Interviewer: The target is a PRC-barrel domain-containing protein from Actinomycetota, possibly just one domain of it: MLFSKSRKHKVVSTGTAETVARVKGFVVDPATRHVVALMVRKSKQGDTLPWTRISGFGPDAVTVADEAAIGPADEPIAALSGKSNTMLKKQAISSFGDHIGTVTDVAFDGDTGAIQSVLVDGEPVPADRLLGVGSYAVVLEAEPTP

The starting design is a 91-residue minibinder: SKKSPEEKKLENLKLFLRMLREVIEKENIPFDNKKFIRQLLSEIDTKDSIPFEMISGSSVEIPLKKLFGDDVSDEEFMKALKEVLEAIKKN

Where does it sit?

Designer: Its first helix lies against the target's strand residues Gln91 and Ile93 and loop residues Phe96, Gly97 and Tyr136. Its second covers Leu131, Gly132 and Val139. All structures and binding effects here are computed predictions, not experimental findings.

Interviewer: What happens with lysine 9 to glutamate plus isoleucine 37 to glutamate?

Designer: The binder's Lys9 rests on the target's Tyr136, and Ile37 on Leu131 and Val139. The pair is predicted to be severely damaging, leaving no reliable placement. Burying a charge against hydrophobic residues may be costly, though neither mutation is isolated.

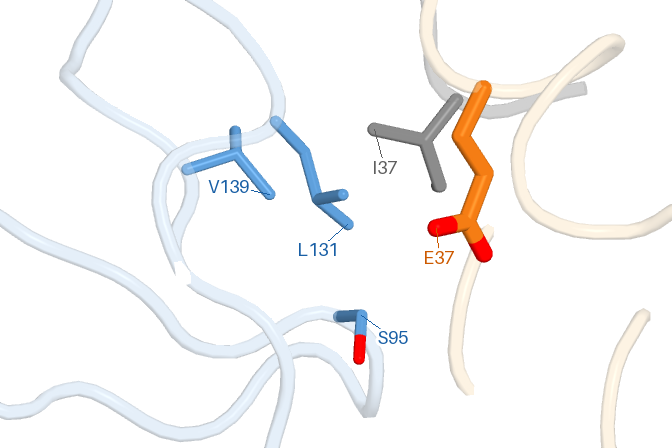
Isoleucine 37 to glutamate near target Ser95, Leu131 and Val139, with the old side chain gray, the new orange and the target blue. The close-ups each come from a single predicted structure, whose polar contacts are dashed; some don't hold up in repeat predictions, and the text doesn't count them.

Interviewer: And arginine 18 to tryptophan?

Designer: Arg18, in the first helix, forms a salt bridge with the target's Asp98. The modelled interaction gets weaker. Tryptophan makes a backbone hydrogen bond with Phe96, which probably cannot make up for the lost charge.

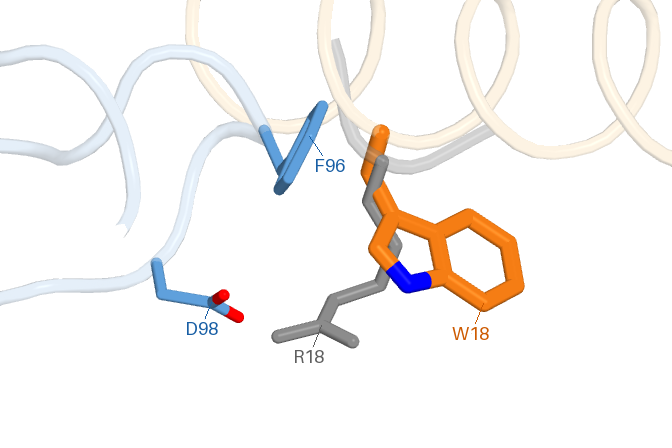
Arginine 18 to tryptophan, with target Phe96 and Asp98.

Interviewer: What about leucine 41 to tyrosine?

Designer: Leu41, in the second helix, covers the target's Gly132 and Val139. Tyrosine is predicted to be tolerated. It also reaches Val133 and Gly134 and hydrogen-bonds to the Ala137 backbone, so there seems to be room, but the extra contacts bring no clear gain.

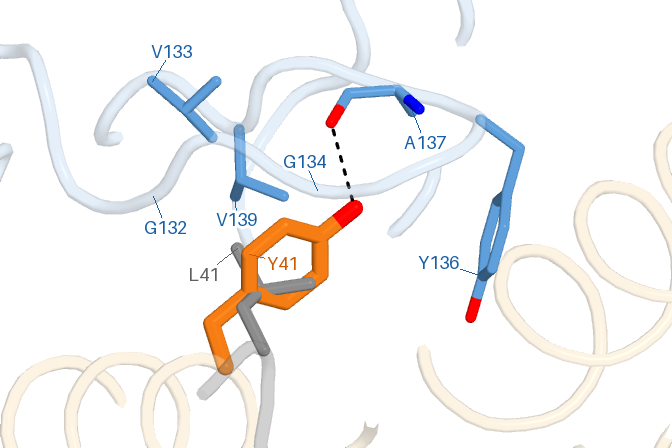
Leucine 41 to tyrosine, with target Gly132, Val133, Gly134, Ala137 and Val139.

Interviewer: Leucine 10 to lysine, with serine 42 to leucine?

Designer: Leu10 lies against the target's Gln91 and Ile93, while Ser42 has no steady partner. This variant is predicted to diminish binding. Lys10 shifts to Tyr136, and Leu42 only grazes Ala79 and Leu80. Losing hydrophobic cover on Ile93 is a plausible cause.

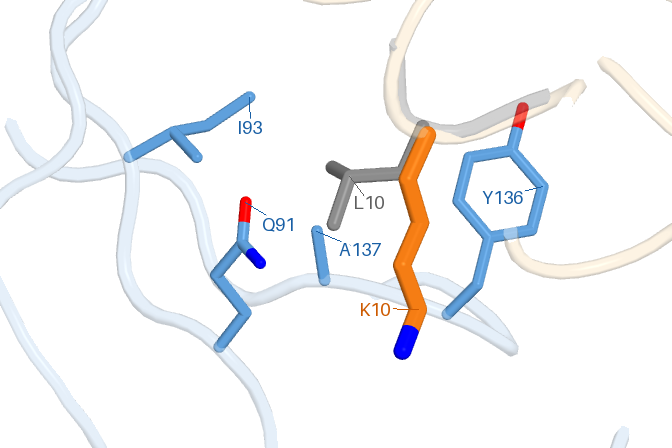
Leucine 10 to lysine, with target Gln91, Ile93 and Tyr136.

Interviewer: Suppose we combine leucine 10 to glutamate and phenylalanine 68 to leucine.

Designer: Alongside Leu10's contacts, Phe68 in the third helix brushes the target's Tyr136. The modelled interaction weakens. Leu68 still brushes that ring, while Glu10 keeps Gln91 but loses Ile93, again suggesting that Ile93 prefers a nonpolar neighbour.

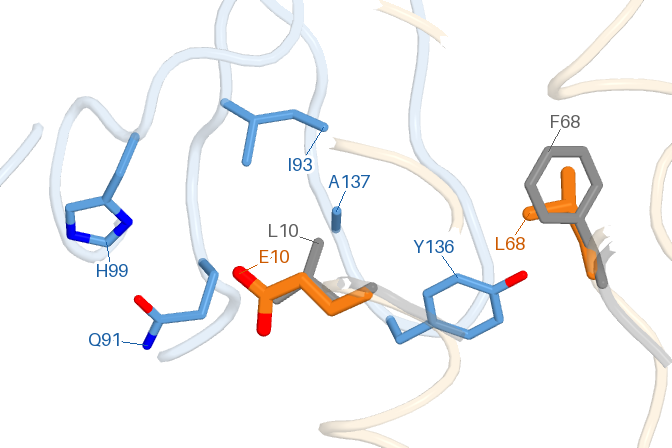
Leucine 10 to glutamate and phenylalanine 68 to leucine, with target Gln91, Ile93 and Tyr136.

Interviewer: How about lysine 14 to tyrosine with arginine 18 to methionine?

Designer: Lys14 lies across the target's Ile93 and Gly97, and Arg18 pairs with Asp98. Predicted binding falls sharply, and the binder's position becomes uncertain. Two positive charges disappear near Asp98, which may matter, as may tyrosine's bulk.

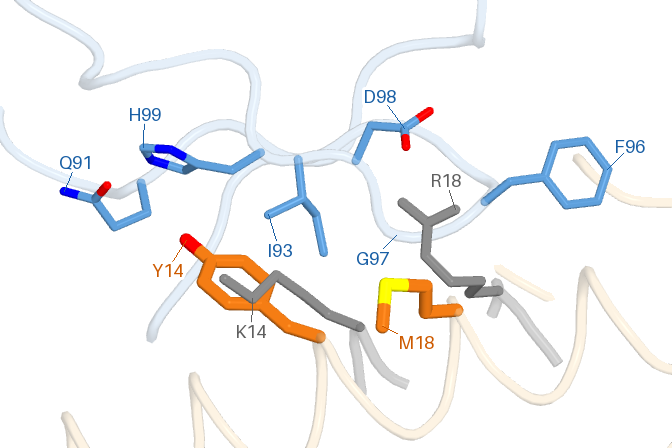
Lysine 14 to tyrosine and arginine 18 to methionine, with target Ile93, Gly97 and Asp98.

Interviewer: And leucine 10 to glutamate with lysine 14 to asparagine?

Designer: Both original side chains touch the target's Ile93. The combination is predicted to be highly damaging, with no dependable arrangement. Lysine's long carbon stem can act as a hydrophobic surface, so these polar replacements may uncover Ile93 from both sides.

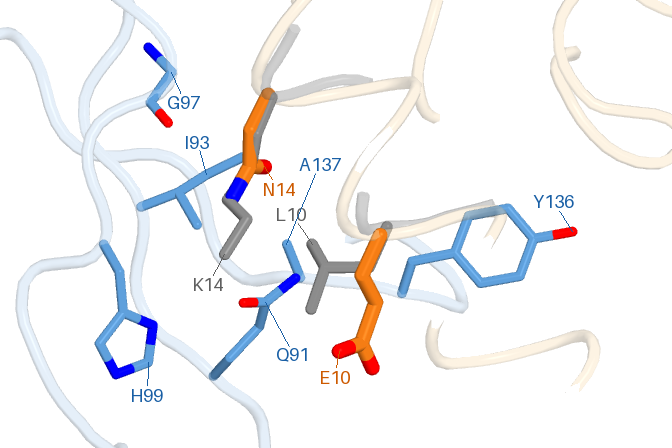
Leucine 10 to glutamate and lysine 14 to asparagine, with target Gln91, Ile93 and Gly97.

Interviewer: What does leucine 17 to tyrosine do?

Designer: Leu17, in the first helix, sits against the target's Gly97. The modelled interaction gets much weaker, and no trustworthy complex emerges. Glycine allows a close approach to the backbone, where a long, rigid ring may not fit.

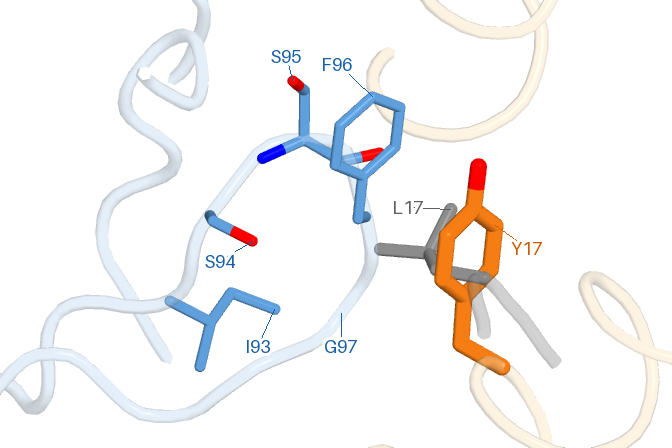
Leucine 17 to tyrosine, with target Ile93, Phe96 and Gly97.

Interviewer: And leucine 17 to serine, with asparagine 33 to aspartate?

Designer: Leu17 covers Gly97, and the binder's Asn33, in the second helix, just reaches the target's Ser95. Together the mutations are predicted to diminish binding greatly, leaving the placement unresolved. Serine may leave a gap, although the new negative charge could also contribute.

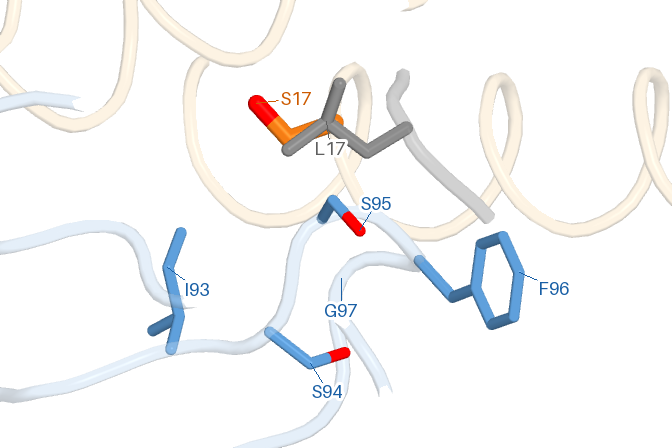
Leucine 17 to serine, laid onto the template's pose, with target Ser95, Phe96 and Gly97.

Interviewer: What of leucine 13 to glycine plus arginine 38 to tyrosine?

Designer: Leu13 touches the target's Ile93 and Tyr136, while Arg38 sits near a like charge, the target's Arg33. This is predicted to be very damaging, with no settled binding mode. Glycine removes a hydrophobic side chain and destabilizes helices, perhaps outweighing any relief from repulsion.

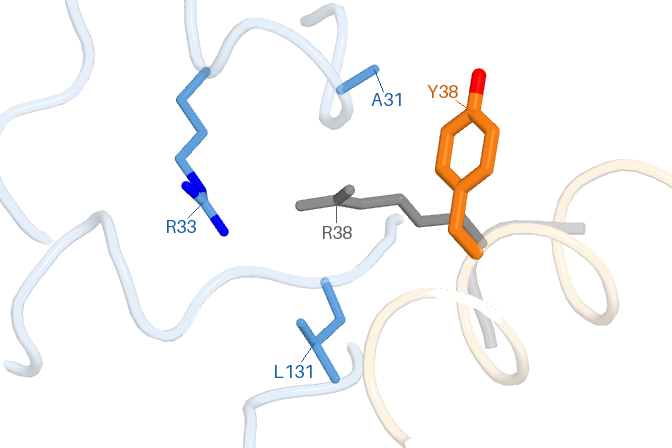
Arginine 38 to tyrosine, with target Ala31, Arg33 and Leu131.

Interviewer: Leucine 13 to methionine, then?

Designer: Starting from the same Ile93 and Tyr136 contacts, predicted binding is essentially unchanged. Methionine keeps only Tyr136, but probably supplies enough nonpolar bulk.

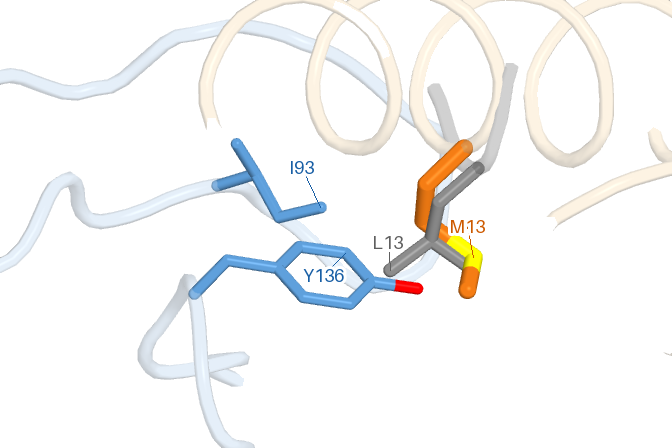
Leucine 13 to methionine, with target Ile93 and Tyr136.

Interviewer: How does leucine 41 to phenylalanine fare?

Designer: It replaces the leucine over the target's Gly132 and Val139, and is predicted to be tolerated. The ring keeps both partners, while the binder's Ile37 gains Ser95 and Leu13 loses Ile93. This spot appears to accept varied large side chains.

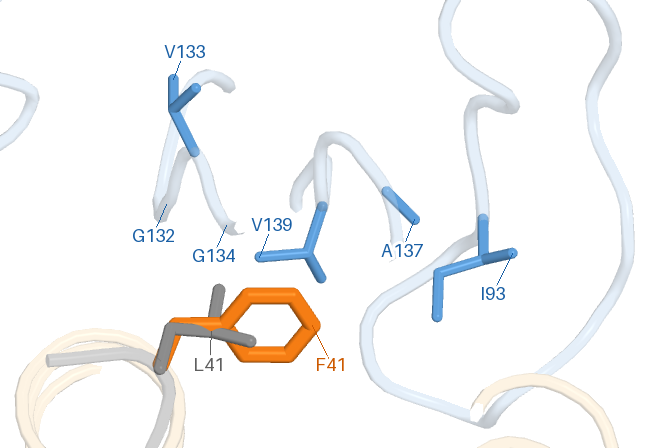
Leucine 41 to phenylalanine, with target Gly132 and Val139.

Interviewer: What about lysine 14 to arginine with leucine 17 to tyrosine?

Designer: Both original residues meet the target's Gly97, and Lys14 also meets Ile93. The modelled interaction is far weaker, with no credible docking. Tyr17 does this alone, so arginine offers no evident rescue and its own effect is unknown.

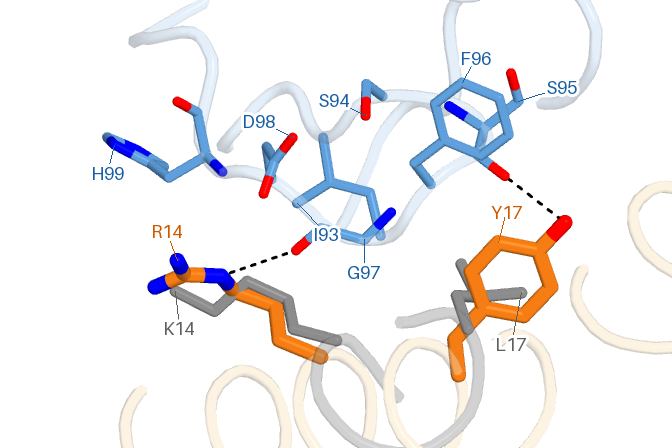
Lysine 14 to arginine and leucine 17 to tyrosine, with target Ile93, Gly97 and Asp98.

Interviewer: And asparagine 33 to arginine?

Designer: The binder's Asn33 only skims the target's Ser95. The mutation is predicted to boost binding, and this variant becomes the template. Arginine lies against Ser95 and Phe96, although the binder's Ile44 loses Tyr136. Its length probably helps, letting it reach the aromatic ring.

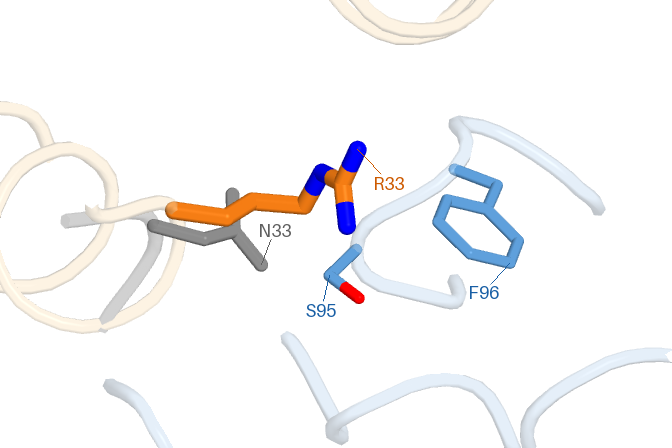
Asparagine 33 to arginine, with target Ser95 and Phe96.

Interviewer: On that template, what about leucine 10 to methionine plus arginine 21 to tyrosine?

Designer: Leu10 now touches the target's Gln91, Ile93 and Tyr136, and Arg21 rests on Phe96. The pair is predicted to be strongly damaging. Yet those contacts persist, and Met10 adds Ala137. Elsewhere, the binder's Arg18 loses Gly97, and Lys34 loses packing with Glu141 and nears the target's Arg33. Those shifts may contribute, but the local contacts don't explain the drop.

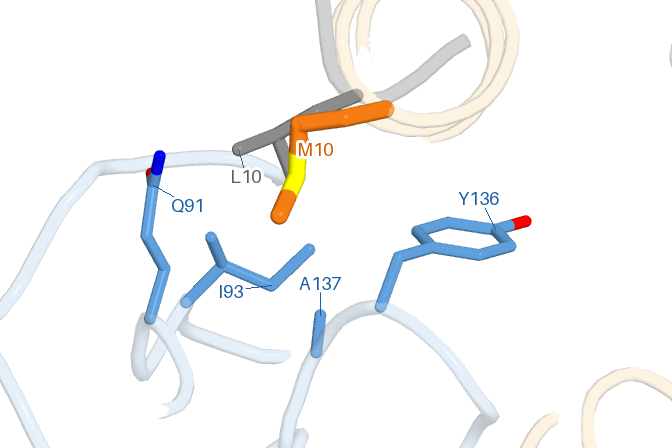
Leucine 10 to methionine, with target Gln91, Ile93, Tyr136 and Ala137.

Interviewer: Glutamate 6 to lysine, with arginine 18 to lysine?

Designer: Glu6, in the first helix, grazes the target's Tyr136. Arg18 here touches Gly97 and hydrogen-bonds to the Phe96 and Gly97 backbones. The modelled interaction gets stronger, so both mutations join the template. Lys6 settles against Tyr136, while Lys18 keeps its charge and those contacts, except the Gly97 hydrogen bond. Better cover of Tyr136 may help, though credit cannot be divided.

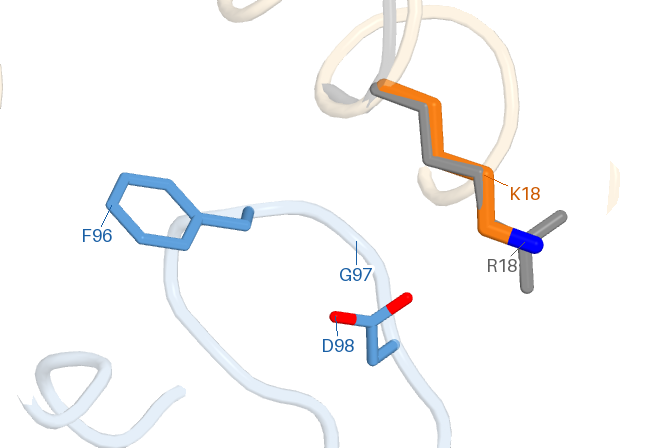
Arginine 18 to lysine, with target Phe96, Gly97 and Asp98.

Interviewer: And methionine 19 to glutamate with leucine 41 to methionine?

Designer: Met19 has no steady target contact, and Leu41 covers Gly132 and Val139. The variant is predicted to be advantageous and becomes the template. Glu19 stays off the interface, Met41 keeps leucine's partners, and the binder's Asp45 gains packing and a backbone hydrogen bond with the target's Ser135. Flexible methionine may let the neighbouring loop settle, but either mutation could be responsible.

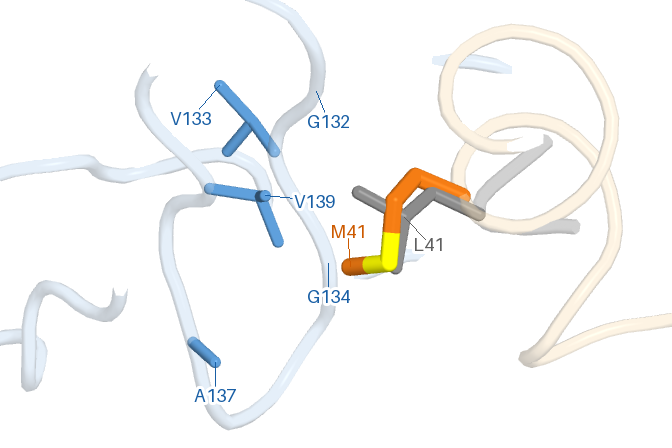
Leucine 41 to methionine, with target Gly132 and Val139.

Interviewer: Which design is best overall?

Designer: That last one, carrying Lys6, Lys18, Glu19, Arg33 and Met41. It is predicted to bind far better than the start, with a confidently modelled interface: SKKSPKEKKLENLKLFLKELREVIEKENIPFDRKKFIRQLMSEIDTKDSIPFEMISGSSVEIPLKKLFGDDVSDEEFMKALKEVLEAIKKN

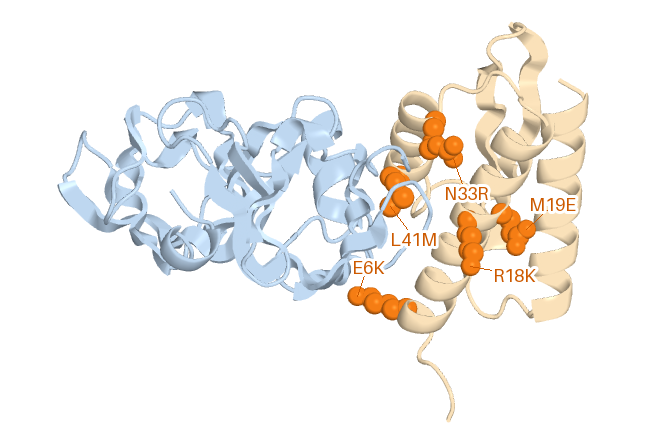
The final complex, with the target pale blue, the binder pale orange and the changed side chains as orange spheres.

Interviewer: So what does this target want from a binder?

Designer: The predictions favor a hydrophobic centre: binder Leu10 and leucine or methionine at 13 over the target's Ile93 and Tyr136, Leu17 against Gly97, Ile37 on Leu131 and Val139, and a large, mostly nonpolar residue at 41 over Gly132.

Around it they favor long, positive side chains: binder lysines 6 and 9 at Tyr136, Lys14 across Ile93, lysine or arginine at 18, arginines 21 and 33 at Phe96, and Lys34 paired with Glu141. The binder's Asp45 supplies hydrogen bonds to Ser135.

They disfavor tyrosine at 17 and tryptophan at 18. Less certainly, since these mutations come in pairs, they argue against charge at 10 or 37, shrinking 13 or 17, and tyrosine at 14 or 21.